Interviewer: How does an antibody grip a surface crowded with acidic side chains, with hydrophobic patches lying between them? That is the problem at this site on a PqqD family protein from a Clostridiales bacterium.

The target sequence is: MKIKNGFILSRVGDDMVAVATGELSGEFSNLIVLNSVGTFLWEKLSAEGGADAESLASAVLEEYEIDEKTARADISVFLDRLSAAGILEN

The starting antibody Fv is: VH: QVQLQESGGGLVQPRGSLKLSCAASGFTFSDYQMNWVRQAPGKGLEWVARILIRFFGLATYYADSVRDRFTISRDDSQSMLYLQMNNLKTEDTGIYYCVRDQRRDNPAYWGQGTTLTVSS VL: DIQLTQSPSSLAVSAGEKVTMNCKSSQNLLFSRIKKNVLAWYRQKPGQSPKLLIYWASTRASGVPDRFTGSGSGTDFTLTISSVQAEDLAVYYCKQGNGQHTFGGGTKLEIK

Modelled complex:
Amino acid sequence: MKIKNGFILSRVGDDMVAVATGELSGEFSNLIVLNSVGTFLWEKLSAEGGADAESLASAVLEEYEIDEKTARADISVFLDRLSAAGILEN
Amino acid sequence: QVQLQESGGGLVQPRGSLKLSCAASGFTFSDYQMNWVRQAPGKGLEWVARILIRFFGLATYYADSVRDRFTISRDDSQSMLYLQMNNLKTEDTGIYYCVRDQRRDNPAYWGQGTTLTVSS
Amino acid sequence: DIQLTQSPSSLAVSAGEKVTMNCKSSQNLLFSRIKKNVLAWYRQKPGQSPKLLIYWASTRASGVPDRFTGSGSGTDFTLTISSVQAEDLAVYYCKQGNGQHTFGGGTKLEIK
Repeated sequence: MKIKNGFILSRVGDDMVAVATGELSGEFSNLIVLNSVGTFLWEKLSAEGGADAESLASAVLEEYEIDEKTARADISVFLDRLSAAGILEN
Repeated sequence: QVQLQESGGGLVQPRGSLKLSCAASGFTFSDYQMNWVRQAPGKGLEWVARILIRFFGLATYYADSVRDRFTISRDDSQSMLYLQMNNLKTEDTGIYYCVRDQRRDNPAYWGQGTTLTVSS
Repeated sequence: DIQLTQSPSSLAVSAGEKVTMNCKSSQNLLFSRIKKNVLAWYRQKPGQSPKLLIYWASTRASGVPDRFTGSGSGTDFTLTISSVQAEDLAVYYCKQGNGQHTFGGGTKLEIK
């Protein structure tokens, strides 16, 4: 899974905002607000080669003191939201 | 400069109630999972409660000794952590520390504590 | 509930000696996905708040001297101080960080 090319991240206060640019901006006109974990996951998904749910779970468990069940559940919700919004590509 | 400042401790009778506060500054409070940890006089450390960040649903965890009596909460807009304590027992007497969770590049941080005494 | 048992409850040594203290968990603390044991060691000097020394069983926190070494895996963990200094007078606690947290009962270290 990978974030479609054409998004940029910008800081607004304590939040990060993802904004579509170029040709993508015609499809995605709304701002996407990310908290720190969402930003962390977004950056992993934007990297070359993207990421899968398993690698995201490992990255979260190394960054935060959290149990695997909670981490995987919330990552799954996050990925489902991005997928439903059409932001992800394979 | 990271700071955690607890307040609201005092003397309370058994079965009484008290609310502790912790003011956070010097870091983005909403990015960190938070805890209360207590220490009875001359005794060891006892973890009390934990609250996760918004991404993790603000999920809460409690030690069995305080479950259903204590409620941890946070106000990210004011950078505040709270502990509502009900039906207090003499065993709840101690110093209560506000504790920021460890993150990989940011070590766990402890406040100076506030003292609760539960006595007749 | 995960229980942590520390031993010994106290000990006294001379400066420069090696100290070993143990923490035993009632459950396996290894997160197999990341191959890390979610166990930390804290030092509490007299009259002070606790400070983190070791996390993931063997990783020193920033600024912690090399004389502190954490080891072990699964259910059995050890904190070693290779050459004890006077400033190491403290109570040492292990902590597990899975969902709920648990502290061990502590090991009090005195310097003769």

Designer: It needs partners for the carboxylates and cover for the nonpolar patches. All structures here are modeled, so every effect on binding is a prediction, not a measurement. Numbering runs sequentially along each chain, not by an antibody scheme, and residues without a heavy-chain or light-chain label are the target's. Each trial modifies the best design so far, the incumbent, and only favorable trials carry forward.

Interviewer: The first trial combines heavy-chain D101A with light-chain F31Y and R33T. What do they replace?

Designer: Heavy-chain D101 sits near target E65, and light-chain F31 rests on L61 and D67. Light-chain R33 covers A57, S58 and L61 and pairs with E54 and E68, but lies near R72. The set is computed to be favorable and becomes the incumbent. The tyrosine adds contact with E68, while the threonine hydrogen-bonds to S58, E68 and R72. Relief of two charge repulsions probably helps, though no mutation is isolated.

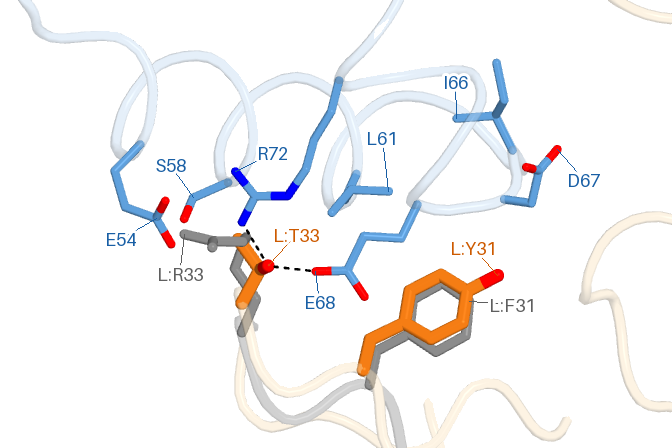
Light-chain R33T and F31Y near target L61, E68 and R72, with old side chains gray, new ones orange and target residues blue. In every panel, a dashed line is a polar contact in that particular model; the discussion ignores those that don't recur across predictions.

Interviewer: What about light-chain T33W and K36N?

Designer: The threonine holds those hydrogen bonds, and the lysine grazes target E62. This pair is computed to be strongly unfavorable. No reliable bound arrangement emerges, so crowding by tryptophan is only a guess.

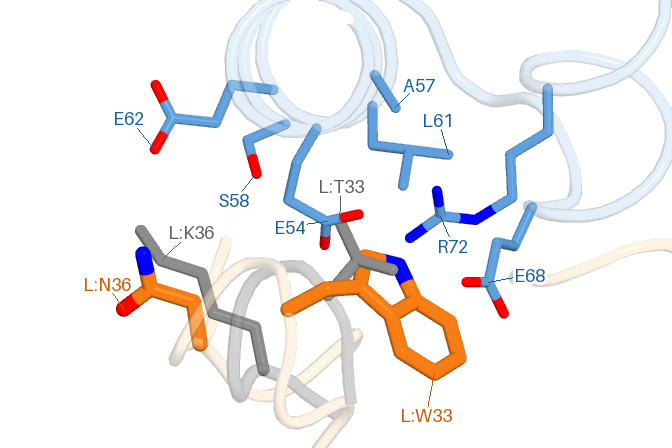
Light-chain T33W and K36N with target S58, E62, E68 and R72.

Interviewer: And light-chain K36N with I34Y?

Designer: The isoleucine lies against target S58, L61 and E62, the last also grazed by the lysine. The result is computed to be unfavorable. Tyrosine bonds to the L61 backbone, but neither new residue holds E62, which may be the cost.

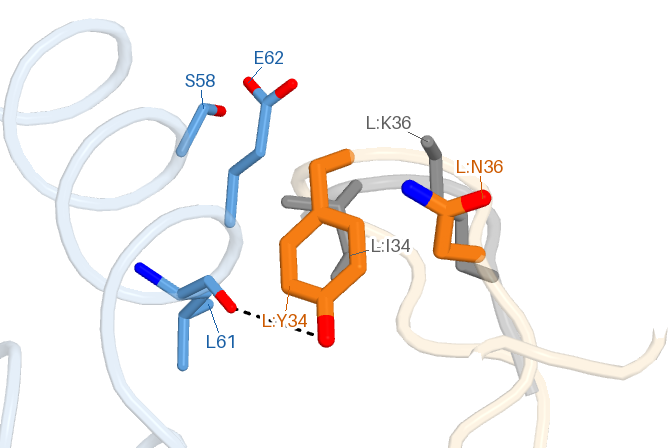
Light-chain I34Y and K36N beside target S58, L61 and E62.

Interviewer: Next come heavy-chain F56D and A101V, with light-chain I34F.

Designer: The phenylalanine covers target V37, V60, Y64, I66 and D74, the alanine brushes E65, and the isoleucine meets S58, L61 and E62. Together they are computed to be highly unfavorable, leaving no trustworthy model of the complex. A carboxylate in a largely nonpolar patch beside D74 is a plausible culprit.

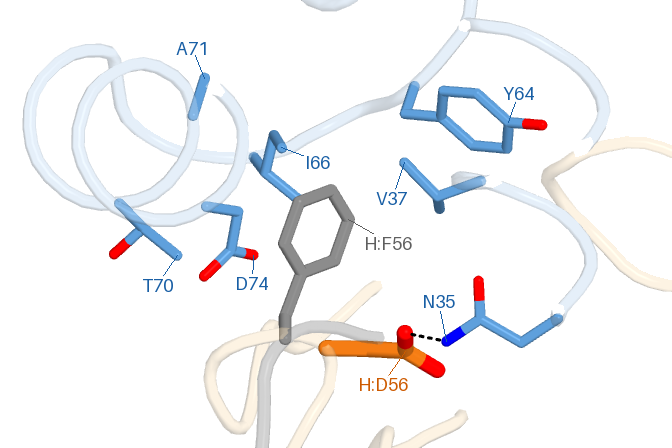
Heavy-chain F56D among target V37, Y64, I66 and D74.

Interviewer: Suppose heavy-chain A101V comes with light-chain G99S instead.

Designer: The alanine only skims target E65, and the glycine D67. That trial is computed to be unfavorable. Valine presses on E65, and serine hydrogen-bonds to D67. These added contacts do not explain the setback.

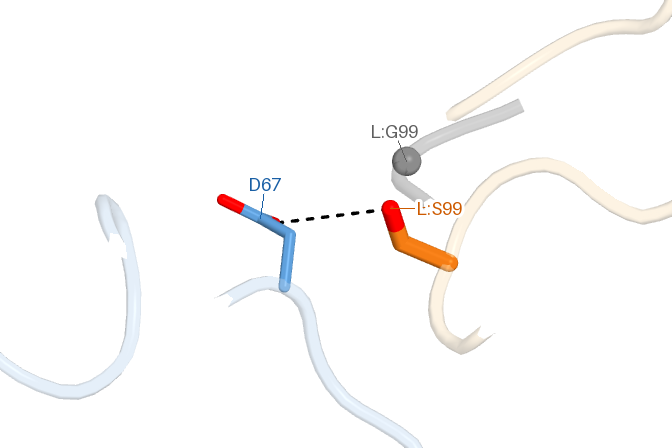
Light-chain G99S next to target D67.

Interviewer: How do heavy-chain Q33H and F55L fare?

Designer: The glutamine bonds to the target's E65 backbone, and the phenylalanine spans N35, V37, L41, D74 and F78. Replacing them is computed to be unfavorable. Histidine preserves the bond, but leucine reaches only N35 and V37, suggesting that it underfills this patch.

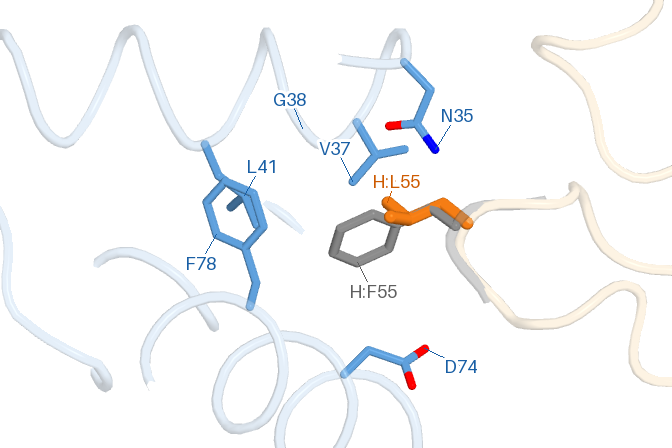
Heavy-chain F55L facing target N35, V37, L41 and F78.

Interviewer: What of heavy-chain Q102E and R104T, plus light-chain Y31H?

Designer: The glutamine makes a backbone hydrogen bond with target E65, the arginine pairs with E62 and bonds to the E63 backbone, and the tyrosine touches L61, D67 and E68. The combination is computed to be unfavorable. Glutamate lands near E65, threonine bonds to E63 without the salt bridge, and histidine makes little contact. Making this loop more negative probably hurts, even though light-chain K36 picks up E62.

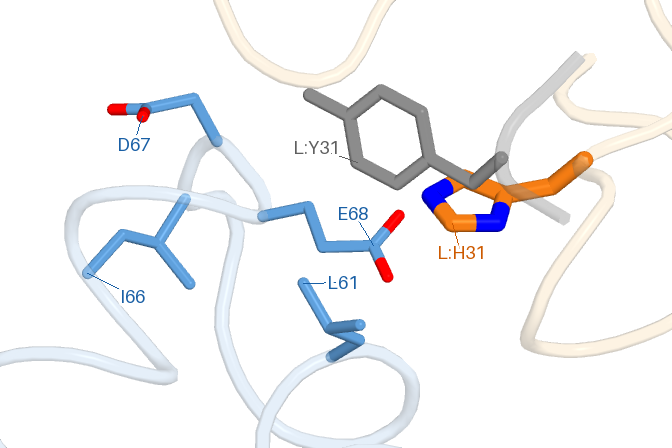
Light-chain Y31H near target L61, D67 and E68.

Interviewer: Then light-chain N98D and G99Q?

Designer: The asparagine has no stable contact, and the glycine scarcely reaches target D67. This pair is computed to be strongly favorable, and both join the incumbent. Glutamine lies against D67 and hydrogen-bonds to it, while heavy-chain Y61 gives up that partner. Its reach may suit the gap better than serine's, but the credit cannot be divided. The aspartate sits near the like-charged D67, so its contacts suggest no benefit.

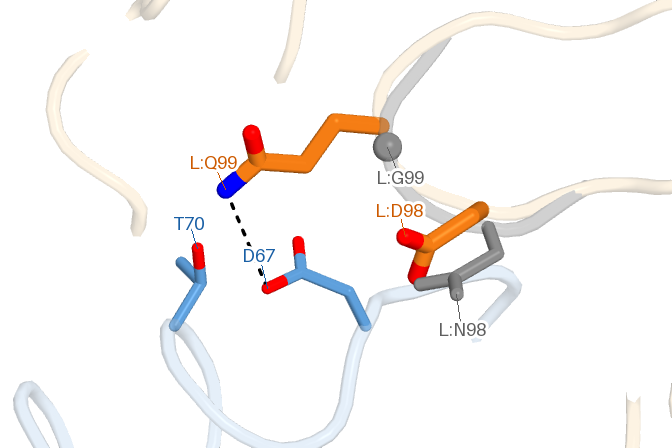
Light-chain G99Q and N98D beside target D67 and T70.

Interviewer: What happens with light-chain S32N and T33A?

Designer: The serine brushes target E68; the threonine rests on A57, S58 and L61 and bonds to E68 and R72. The change is computed to be unfavorable. Asparagine finds no lasting partner, and alanine makes only a backbone bond with S58. Losing the threonine's packing and hydroxyl is the likely cause.

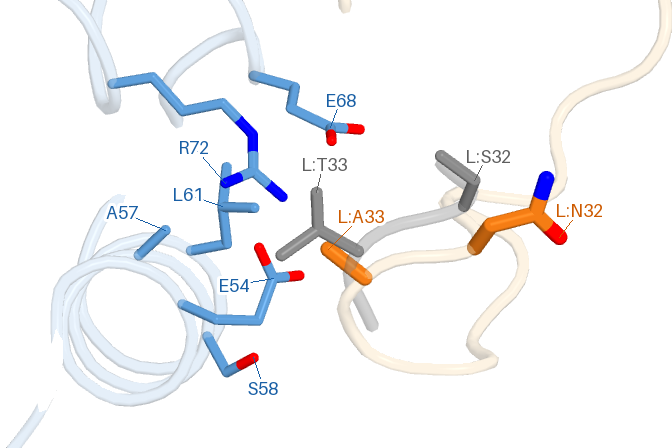
Light-chain T33A and S32N with target S58, E68 and R72.

Interviewer: And light-chain T33S alongside heavy-chain I53T?

Designer: The light-chain threonine has those same contacts, and the isoleucine leans on target Y64. These mutations are computed to be markedly unfavorable. Serine bonds to S58 and E68 but loses R72 and the packing, while heavy-chain T53 has no consistent contact. Both changes remove nonpolar surface, and either could be responsible.

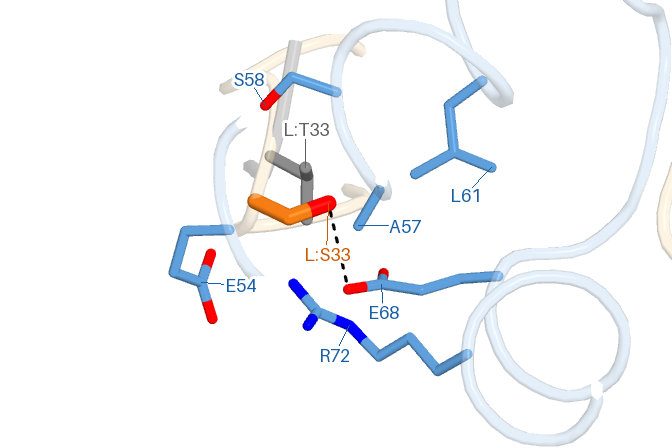
Light-chain T33S near target S58, L61, E68 and R72.

Interviewer: Consider heavy-chain A101D and R104K.

Designer: The alanine skims target E65, and the arginine holds E62 and E63. The pair is computed to be very unfavorable. Lysine reproduces the arginine's contacts, whereas aspartate again faces E65, and heavy-chain Q102 loses its bond there. That points toward charge repulsion.

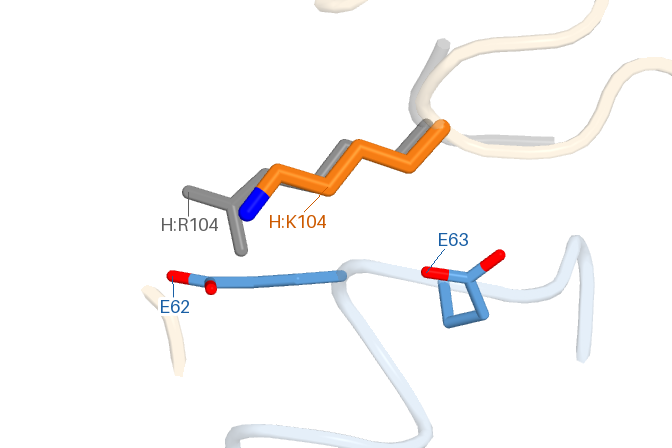
Heavy-chain R104K beside target E62 and E63.

Interviewer: How about heavy-chain F55H and F56W with light-chain Y31H?

Designer: The phenylalanines cover the patch around target V37, I66, D74 and F78, and the tyrosine meets L61, D67 and E68. The effect is computed to be roughly neutral, so the incumbent stays. Heavy-chain H55 trades L41 and F78 for hydrogen bonds to N35 and D74, tryptophan adds V37, and light-chain H31 makes little contact. Gains and losses may cancel.

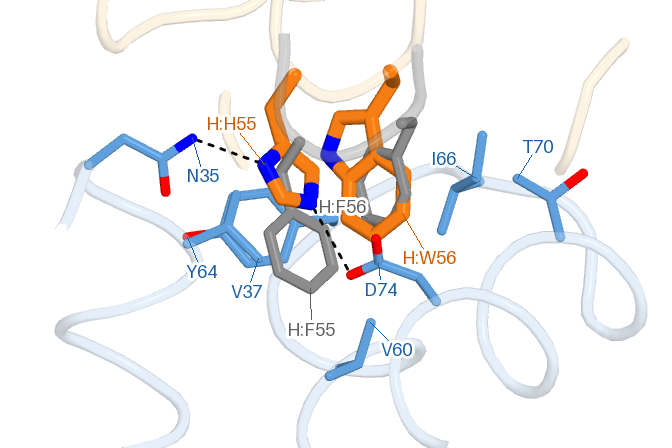
Heavy-chain F56W and F55H among target N35, V37, I66 and D74.

Interviewer: Next is heavy-chain R103F with light-chain W56Q.

Designer: The arginine forms a salt bridge with target E63 and a hydrogen bond with Y64; the tryptophan lies on E62. This trial is computed to be strongly unfavorable. Phenylalanine touches only Y64, and glutamine bonds to the E62 backbone. Heavy-chain R104 also loses its bridge to E62, so weaker charge pairing is a likely reason.

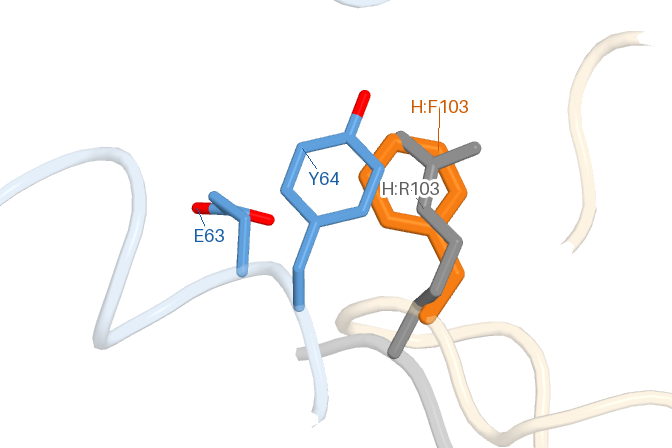
Heavy-chain R103F against target E63 and Y64.

Interviewer: What if it is heavy-chain R103Y, with light-chain S32M?

Designer: The arginine again starts on target E63 and Y64, and the serine at the edge of E68. This too is computed to be strongly unfavorable. Tyrosine keeps only Y64, methionine finds no stable partner, and heavy-chain R104 shifts its bridge from E62 to E63. Apparently a ring cannot stand in for the charge.

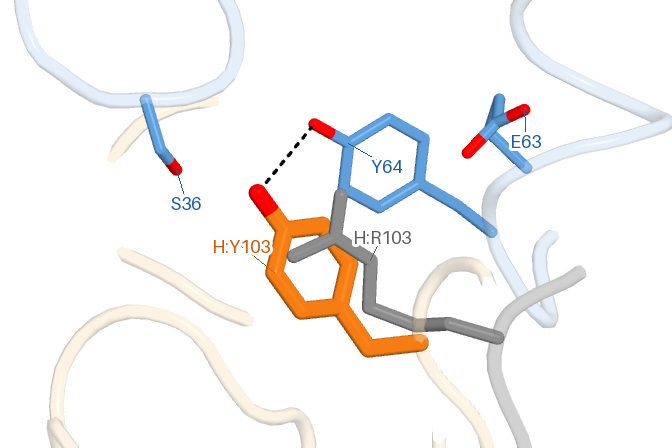
Heavy-chain R103Y near target S36, E63 and Y64.

Interviewer: And heavy-chain A101D with light-chain T33L?

Designer: The alanine borders target E65, while the threonine combines helix packing with bonds to E68 and R72. Their replacement is computed to be highly unfavorable. Leucine packs broadly but makes neither bond, and aspartate restores the like charge beside E65. Both probably contribute.

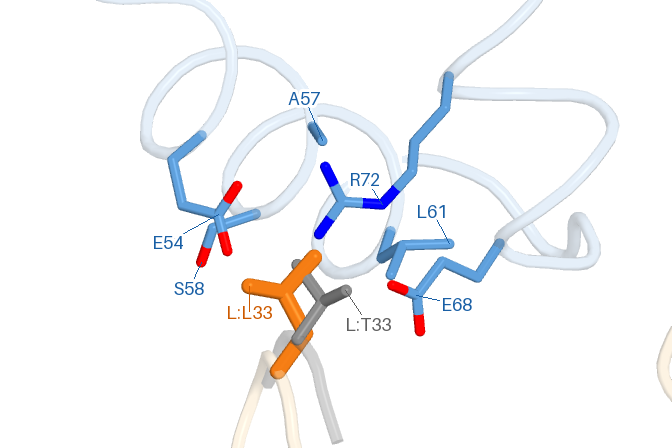
Light-chain T33L among target E54, L61, E68 and R72.

Interviewer: What do heavy-chain I53D and light-chain S32G do?

Designer: The isoleucine touches target Y64, and the serine grazes E68. The outcome is computed to be very unfavorable. Aspartate only skims N35, V37 and Y64, glycine has no steady partner, and heavy-chain Q33 loses its bond to E65. A charge may be poorly tolerated beside this nonpolar patch.

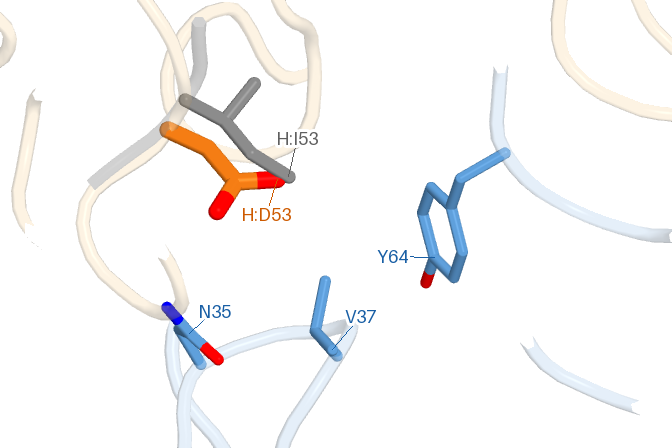
Heavy-chain I53D near target N35, V37 and Y64.

Interviewer: How do heavy-chain I53V and G57S compare?

Designer: The isoleucine rests on target Y64, and the glycine has no regular contact. The pair is computed to be favorable and enters the incumbent. Valine just brushes V37, and serine has no stable target partner. Elsewhere, heavy-chain F55 gains G38 and light-chain Q99 bonds to T70, while heavy-chain F56 loses V60 and Y64. The benefit may be indirect, through loop shape.

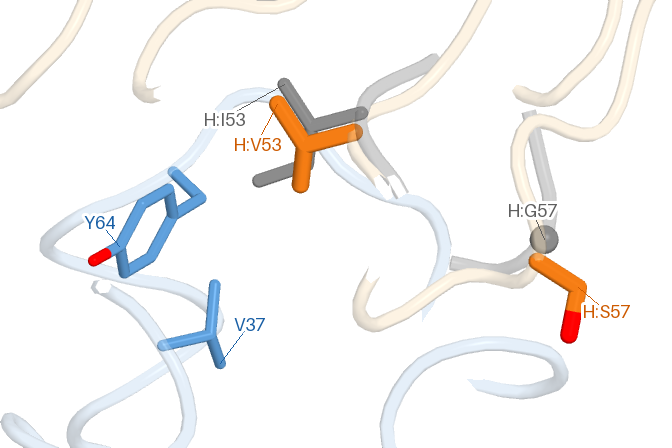
Heavy-chain I53V and G57S with target V37 and Y64.

Interviewer: And heavy-chain F55W with light-chain I34P?

Designer: The phenylalanine covers target V37, G38, L41, D74 and F78; the isoleucine covers S58, L61 and E62. The combination is computed to be strongly unfavorable, with no dependable binding geometry. Tryptophan could be too large, or proline could distort its loop.

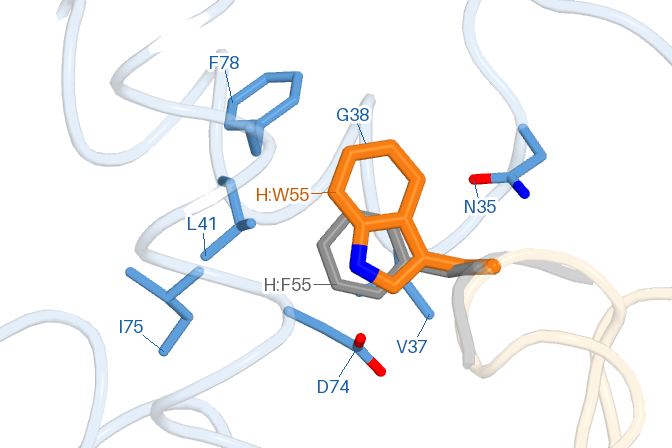
Heavy-chain F55W facing target V37, L41, D74 and F78.

Interviewer: Which design is best overall?

Designer: The one carrying heavy-chain I53V, G57S and D101A with light-chain F31Y, R33T, N98D and G99Q. It is computed to be strongly favorable relative to the start, with a confidently predicted interface.

Its sequence is: VH: QVQLQESGGGLVQPRGSLKLSCAASGFTFSDYQMNWVRQAPGKGLEWVARILVRFFSLATYYADSVRDRFTISRDDSQSMLYLQMNNLKTEDTGIYYCVRAQRRDNPAYWGQGTTLTVSS VL: DIQLTQSPSSLAVSAGEKVTMNCKSSQNLLYSTIKKNVLAWYRQKPGQSPKLLIYWASTRASGVPDRFTGSGSGTDFTLTISSVQAEDLAVYYCKQGDQQHTFGGGTKLEIK

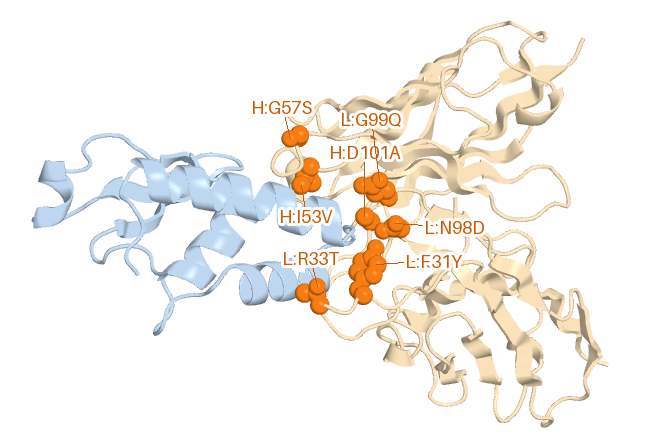
The final complex, with the target pale blue, the binder pale orange and side chains that differ from the start as orange spheres.

Interviewer: So what does this target want from a binder?

Designer: The predictions favor positive charges and hydrogen-bond donors along its acidic stretch: heavy-chain R103 and R104 at target E63 and E62, light-chain K95 at E65, and light-chain Q99 at D67 and T70. They favor a small neutral residue at heavy-chain 101, and threonine at light-chain 33, which both packs and bonds to E68 and R72. The nonpolar patches suit aromatic rings at heavy-chain 55 and 56 and light-chain 31, and branched aliphatic side chains at heavy-chain 53 and light-chain 34.

They argue against acids at heavy-chain 53, 56, 101 and 102, against removing the charge at heavy-chain 103 or 104, and against rings at light-chain 33 or 34. Acid is not excluded everywhere, as light-chain D98 shows. Because the mutations come in groups, each preference remains an inference.